The target is an aminoglycoside phosphotransferase domain-containing protein from leotiomyceta, with this sequence: MERLAGAPLGRGWTQRSEASKAHLLGQLRGYVNQLRSLPRMSGQNLVAAVDGGPFLDERLPGPSGLVGPFASVKQFHTFLRSGQGPDPGHSNEVKRLLTLHDESSEDVCFTHNGLSSFNVLVDDEQVTGIIDWENAAWLPSYWEYTSAWHVNPQNMYWQDEVNKFLDAFERELEMEKLRRQHFGDY

The starting design is a 90-residue minibinder: MSILALLLIAMKVDIDPSDPRAPYKALERFLSGFTSGEVRVYYGEDGVLVARTLEPLNPETGYYLVAELVYDEETGEYEVVARLERREEE

Backbone model:
Amino acid sequence: MERLAGAPLGRGWTQRSEASKAHLLGQLRGYVNQLRSLPRMSGQNLVAAVDGGPFLDERLPGPSGLVGPFASVKQFHTFLRSGQGPDPGHSNEVKRLLTLHDESSEDVCFTHNGLSSFNVLVDDEQVTGIIDWENAAWLPSYWEYTSAWHVNPQNMYWQDEVNKFLDAFERELEMEKLRRQHFGDY
Amino acid sequence: MSILALLLIAMKVDIDPSDPRAPYKALERFLSGFTSGEVRVYYGEDGVLVARTLEPLNPETGYYLVAELVYDEETGEYEVVARLERREEE
């Protein structure tokens, strides 16, 4: 982190005017759109660190916080279910999760994977940077949205604001809620 | 300069001090995640090692990816700091 200009976006957020919030969220949407437009070199594992190796995410199951790489989103989803596949003994909610995972797109984007209101820096009316890239990776296209929505569950205003700067993946949000409920929120 | 070019990405990397080519490899490896095309690695005027894509990542937007290898004296670690830059529309 080369510079500490500004303060976390979350500091004093509720005190800002609606016009100020909209302005800042518009800038943040612009930065995220650039990130999501970065192309992926073909022939690499789809879910992986920037260079195709394992990525760091201590919130996911796995030893030492290292995860993957995975050749496909389907393989990543199987990992998230602890390797479990179809089974007549599963609850209706787990059966639904399996269906949602099976129907998911194989699209990936380069993903920050930690967009909390404290990882966006603001100076007055200017977004000055996004910090804490340690969990960034090639992840399913929905992952930026669902991870940002869950990153600070005690901060209700952020969940509302996430919908204003990220494209919503409401089906996949339900999918991730089921996965977290049944296989852990690690 | 990119119109949205601030710090885009900053990720830690390990640099093998016994390999004088490790800094070059780190930048090339980072950029290899985004393109199969050639990259140019060089020292800038400030002595910082820089890598940049020879072609835009997306011809429609004209953005190049530029990465620098930065040493953080507080942690003793290296980071790749990358940004999008646009020179001219195509």

The site combines a helical stretch of the target, carrying Tyr31, Gln34 and Leu35, with the loop that follows it through Leu38, Pro39 and Met41. The target also offers aromatic rings at Phe110, Trp133 and Trp138, and a negative charge at Asp51, next to Val50. All structures and outcomes here are computed, and none has been measured in a lab. Each variant is built on the running best, which at first is the starting design, and mutations always refer to the binder.

The first variant, S36W, seems to hurt predicted binding. Ser36 sits in a binder loop and rests against the target's Met41. Tryptophan can be a good partner for methionine, but with it the binder is no longer placed confidently on the target, perhaps because the bulky ring is hard to fit here. Serine stays.

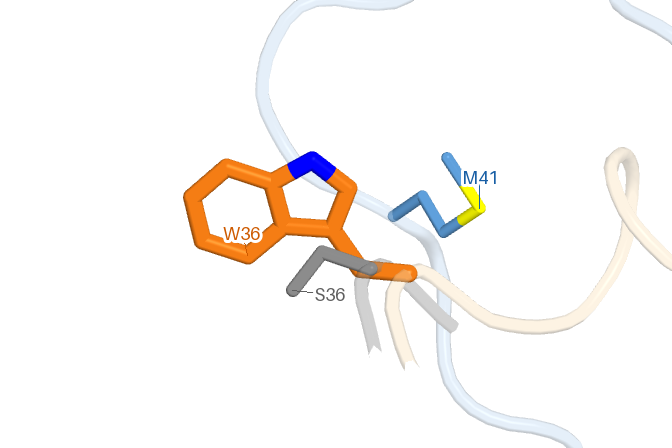
S36W beside the target's Met41, with the old side chain in gray, the new one in orange and target residues in blue. The close-ups each come from a single predicted structure, whose polar contacts are dashed; a bond that most other predictions lack is treated as absent in the text.

With I9A, binding is predicted to be much poorer. Ile9, on the binder's first strand, packs against the target's Phe110 and Trp133, and the alanine variant has no reliable docking position. A methyl group probably cannot cover those aromatic surfaces as isoleucine does, and the mutation is dropped.

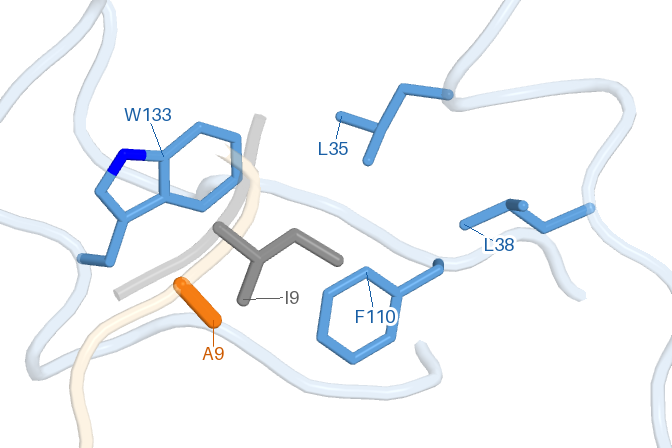
I9A with the target's Leu35, Leu38, Phe110 and Trp133.

Putting F34S into the running best loosens its predicted grip. Phe34, on the binder's first helix, nestles among the target's Leu38, Val50, Phe110 and Trp138. With serine, the binder takes a different pose in which this residue only grazes the target's Asp132. The ring appears to be a hydrophobic anchor that a small polar group cannot replace, so it is retained.

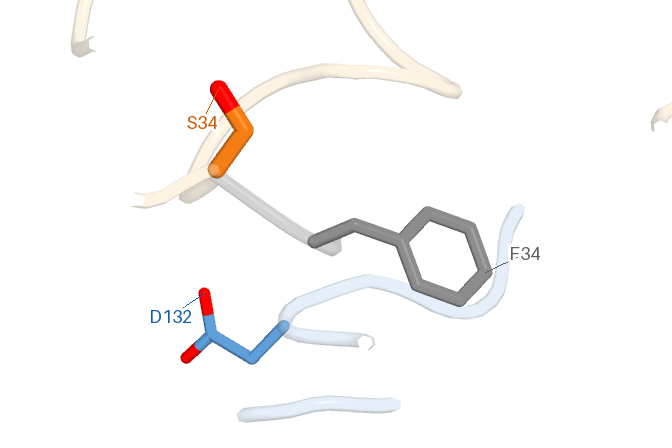
F34S and the target's Asp132, with the old binder laid onto the new pose.

According to the prediction, G33D sharply diminishes binding. Gly33, in the same binder helix, makes a backbone-to-backbone hydrogen bond with the target's Met41, while the aspartate variant yields no convincing complex. Such a bond brings the main chains close together, which may leave little room for a side chain, especially a charged one that prefers water. Glycine remains.

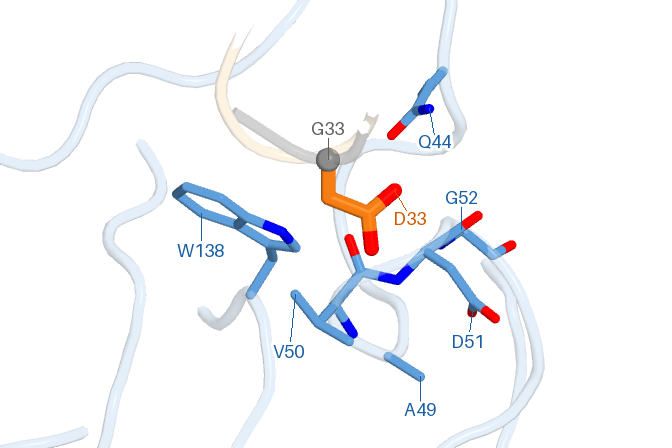
G33D laid onto the earlier pose, among target residues including Gln44, Val50, Asp51 and Trp138.

R29I/L57K/E79D seems to hurt predicted binding badly and is discarded. Beforehand, the binder's helical Arg29 forms a salt bridge with the target's Asp51, and its loop residue Leu57 lies against the target's Pro39. Glu79, on the binder's fifth strand, has no consistent partner. Afterwards the binder's placement is uncertain. Losing the charge pair or swapping a greasy contact for a lysine could each be costly, but this variant cannot separate the mutations.

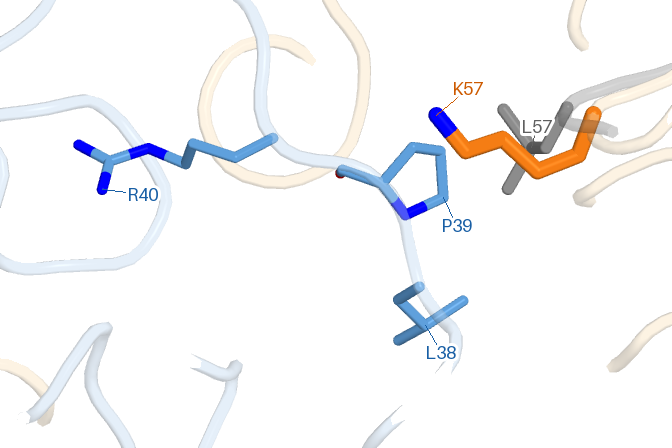
L57K laid onto the earlier pose, with the target's Leu38, Pro39 and Arg40.

If I9K is made, binding is expected to be far poorer. The binder again lacks a dependable pose once its isoleucine is taken away from the target's Phe110 and Trp133. Lysine has the length that alanine lacks, but it ends in a charge. Together the two results suggest that this spot needs nonpolar bulk, and Ile9 stays.

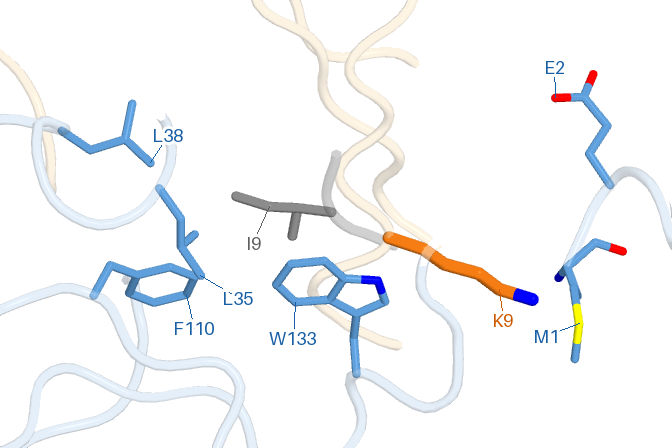
I9K laid onto the earlier pose, with target residues including Leu35, Leu38, Phe110 and Trp133.

Grafting F34W onto the running best greatly loosens its modelled hold. Tryptophan preserves the aromatic character that suits the target's Leu38, Val50, Phe110 and Trp138, yet no trustworthy arrangement emerges. Since serine also loses here, the likely reading is a pocket with a particular size and shape, which phenylalanine fills and tryptophan overfills. Phe34 is kept.

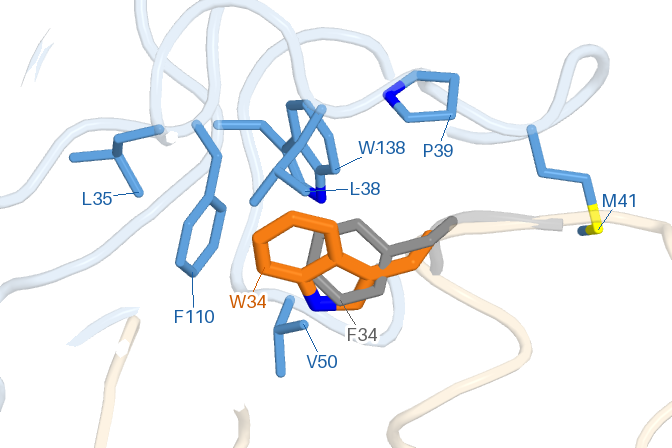
F34W laid onto the earlier pose, with target residues including Leu38, Val50, Phe110 and Trp138.

The calculation suggests that R29H/E79H/L84I diminishes binding. The binder's His29 still touches the target's Asp51, but with a hydrogen bond in place of the salt bridge. On the binder's fifth strand, Leu84 meets the target's Gln34 and Leu38, whereas Ile84 keeps only Leu38. Position 79 has no stable contact either way. The weaker charge pairing, the reduced packing or both may be responsible, and none of these mutations is carried forward.

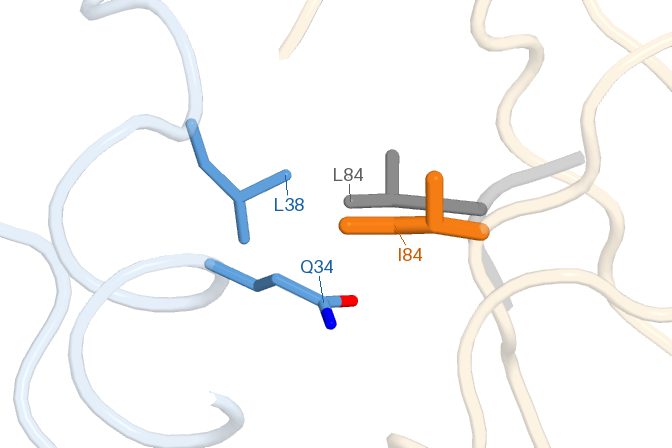
L84I with the target's Gln34 and Leu38.

I9V/M11I/E79Q appears to do serious harm to predicted binding. It shortens the binder's Ile9, which faces the target's Phe110 and Trp133, and puts a stiffer, branched residue in place of Met11, which reaches the target's Ala136 from the same strand. The binder's Glu79 has no lasting contact to lose. The variant cannot be docked with confidence and is set aside. This fits a need for bulk at position 9, though the other mutations may contribute.

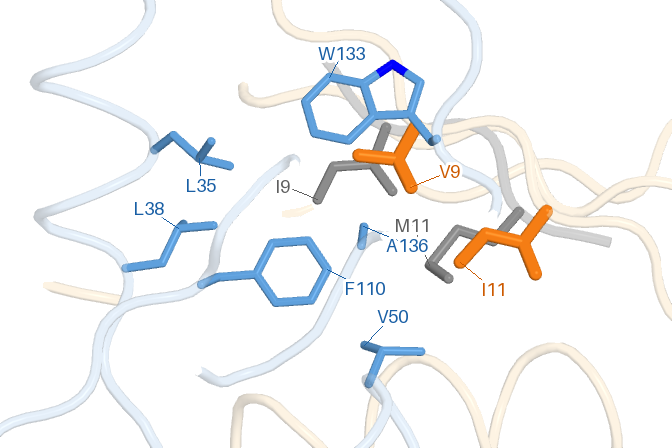
I9V and M11I with target residues including Phe110, Trp133 and Ala136.

With S32N, binding is predicted to be better. Ser32, on the binder's first helix, only brushes the target's Met41 and Gln44, and Asn32 just brushes Met41. These contacts do not explain the gain. The variant becomes the running best, so S32N is carried forward.

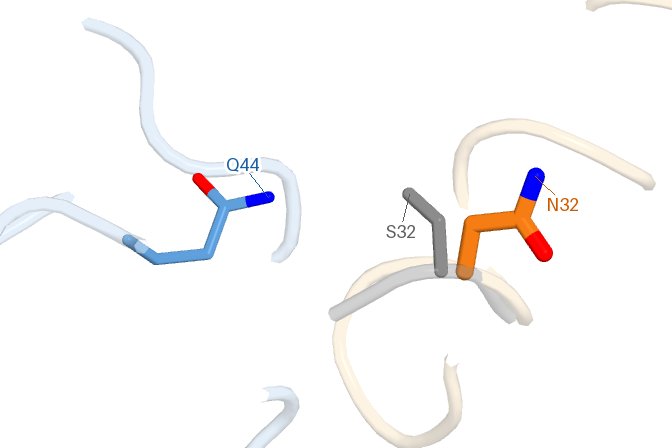
S32N with the target's Gln44.

Adding F30G weakens the computed grip severely. The binder's Phe30 leans on the target's Val50, and with glycine there is no well-defined complex. Glycine removes the packing surface and is also a poor helix former, so it may unsettle the helix that presents the binder's Arg29, Gly33 and Phe34. The running best is unchanged.

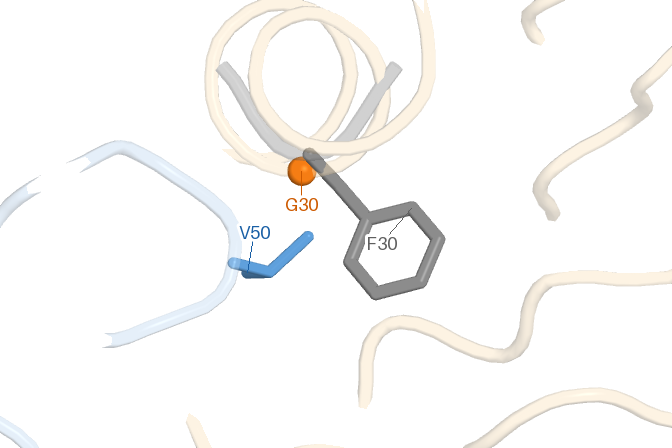
F30G laid onto the earlier pose, with the target's Val50.

From what the prediction says, L8V likely enhances binding. Leu8, on the binder's first strand, makes a backbone hydrogen bond to the target's Trp133. Val8 lacks that bond and only skims the target's Ile130 and Trp133, so its own contacts do not account for the result. One possibility is that valine, whose branched shape favors strands, steadies this segment. L8V joins S32N in the running best.

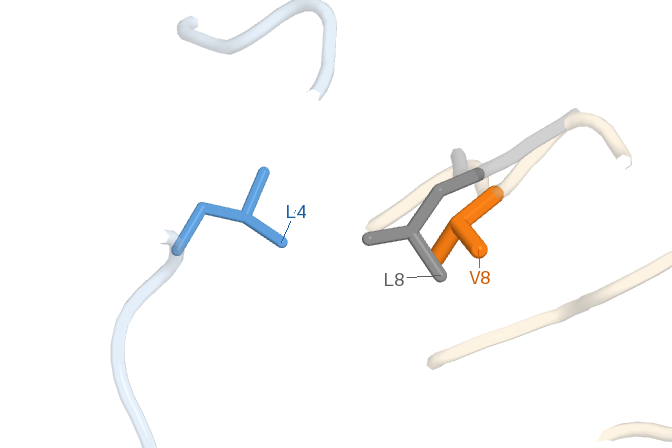
L8V with the target's Leu4.

L6E/L7V/A10R seems to cost a great deal of predicted binding. In the running best, the binder's N-terminal loop now lies along the target helix, with Leu7 packed against the target's Tyr31, Gln34, Leu35 and Trp133. Val7 keeps Tyr31 and Gln34, including a backbone hydrogen bond to the latter, but loses Leu35 and Trp133. Binder positions 6 and 10 make only glancing contacts before and after.

Elsewhere, the binder's Ile9 picks up the target's Leu35, while the binder's Leu4 loses the target's Gly30. The shorter reach at position 7 is a plausible cause of the drop, but two new charges arrive with it and may share the blame. The variant is not kept.

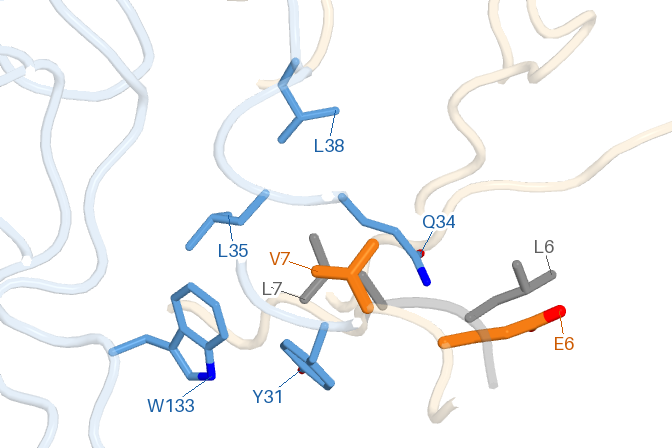
L7V and L6E with the target's Tyr31, Gln34, Leu35, Leu38 and Trp133.

If A5P/G44A/Y63L is made, binding is expected to improve. Pro5, in the binder's N-terminal loop, does what Ala5 does, resting on the target's Tyr31 and making a backbone hydrogen bond to its Gln34. Binder positions 44, on the second strand, and 63, in a loop, have no persistent target contact in either design. Proline might stiffen the loop in a useful shape, or the other mutations might help the fold, but the contacts single out none of them. All three enter the running best.

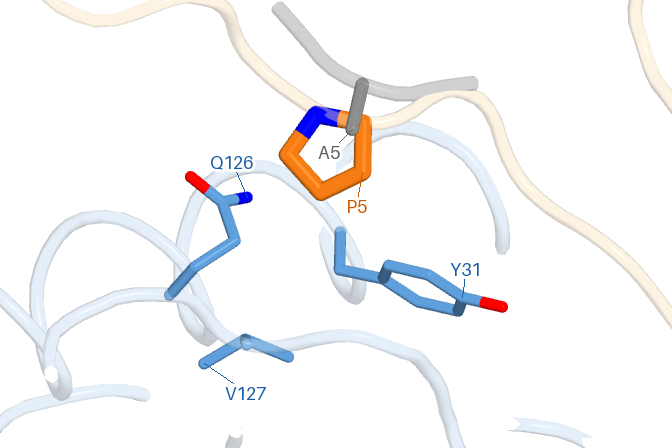
A5P with the target's Tyr31, Gln126 and Val127.

Grafting V8E/F30V/S36Y onto the running best loosens its predicted grip. The binder's Val8 by now makes a backbone hydrogen bond to the target's Tyr31, which Glu8 preserves. Val30 hardly reaches the target's Val50, where Phe30 packs. Tyr36 keeps the contact with the target's Met41, and adds packing on the target's Ser42 and a hydrogen bond to its backbone. The binder's Met11 also shifts from the target's Ala136 to Val50.

Thinner packing at position 30 would agree with the F30G result, although it is not isolated here. Tyrosine's contacts suggest that position 36 can fit some large rings, yet the variant as a whole loses and is dropped.

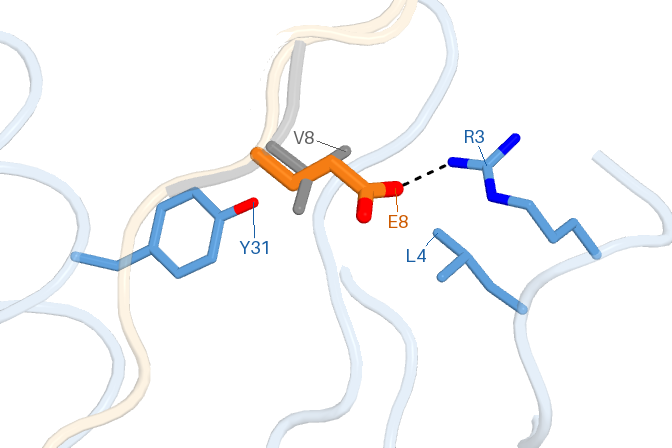
V8E with the target's Arg3, Leu4 and Tyr31.

The best design overall carries A5P/L8V/S32N/G44A/Y63L. It is predicted to bind far better than the starting design, and its interface is modelled with confidence.

Its sequence is: MSILPLLVIAMKVDIDPSDPRAPYKALERFLNGFTSGEVRVYYAEDGVLVARTLEPLNPETGLYLVAELVYDEETGEYEVVARLERREEE

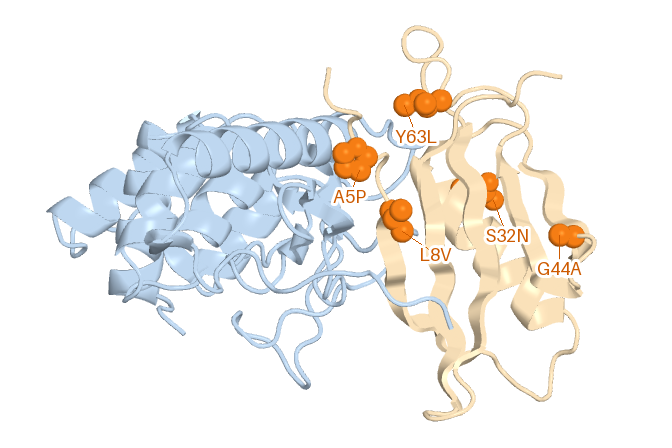
The whole final complex, with the target in pale blue, the binder in pale orange and the side chains of A5P/L8V/S32N/G44A/Y63L as orange spheres.

Against this target, the predictions favor a closely fitted hydrophobic center. That means phenylalanine at binder position 34 for the target's Leu38, Val50, Phe110 and Trp138, isoleucine at 9 for its Phe110 and Trp133, and a large nonpolar side chain such as phenylalanine at 30 for its Val50. Beside the target's Met41, they favor glycine at 33 and serine over tryptophan at 36. Less direct evidence, from combined mutations, supports arginine at 29 opposite the target's Asp51, methionine at 11, and leucines at 7, 57 and 84 along the target's helix and adjoining loop.

The changes to avoid are shrinking the central side chains, enlarging Phe34 to tryptophan, and placing a charge at 9 or 33. The predicted gains come from around that center, with valine at 8, asparagine at 32, and proline at 5 in company with Ala44 and Leu63. The favored binder keeps its hydrophobic anchors intact and lays its N-terminal loop against the target's Tyr31 and Gln34.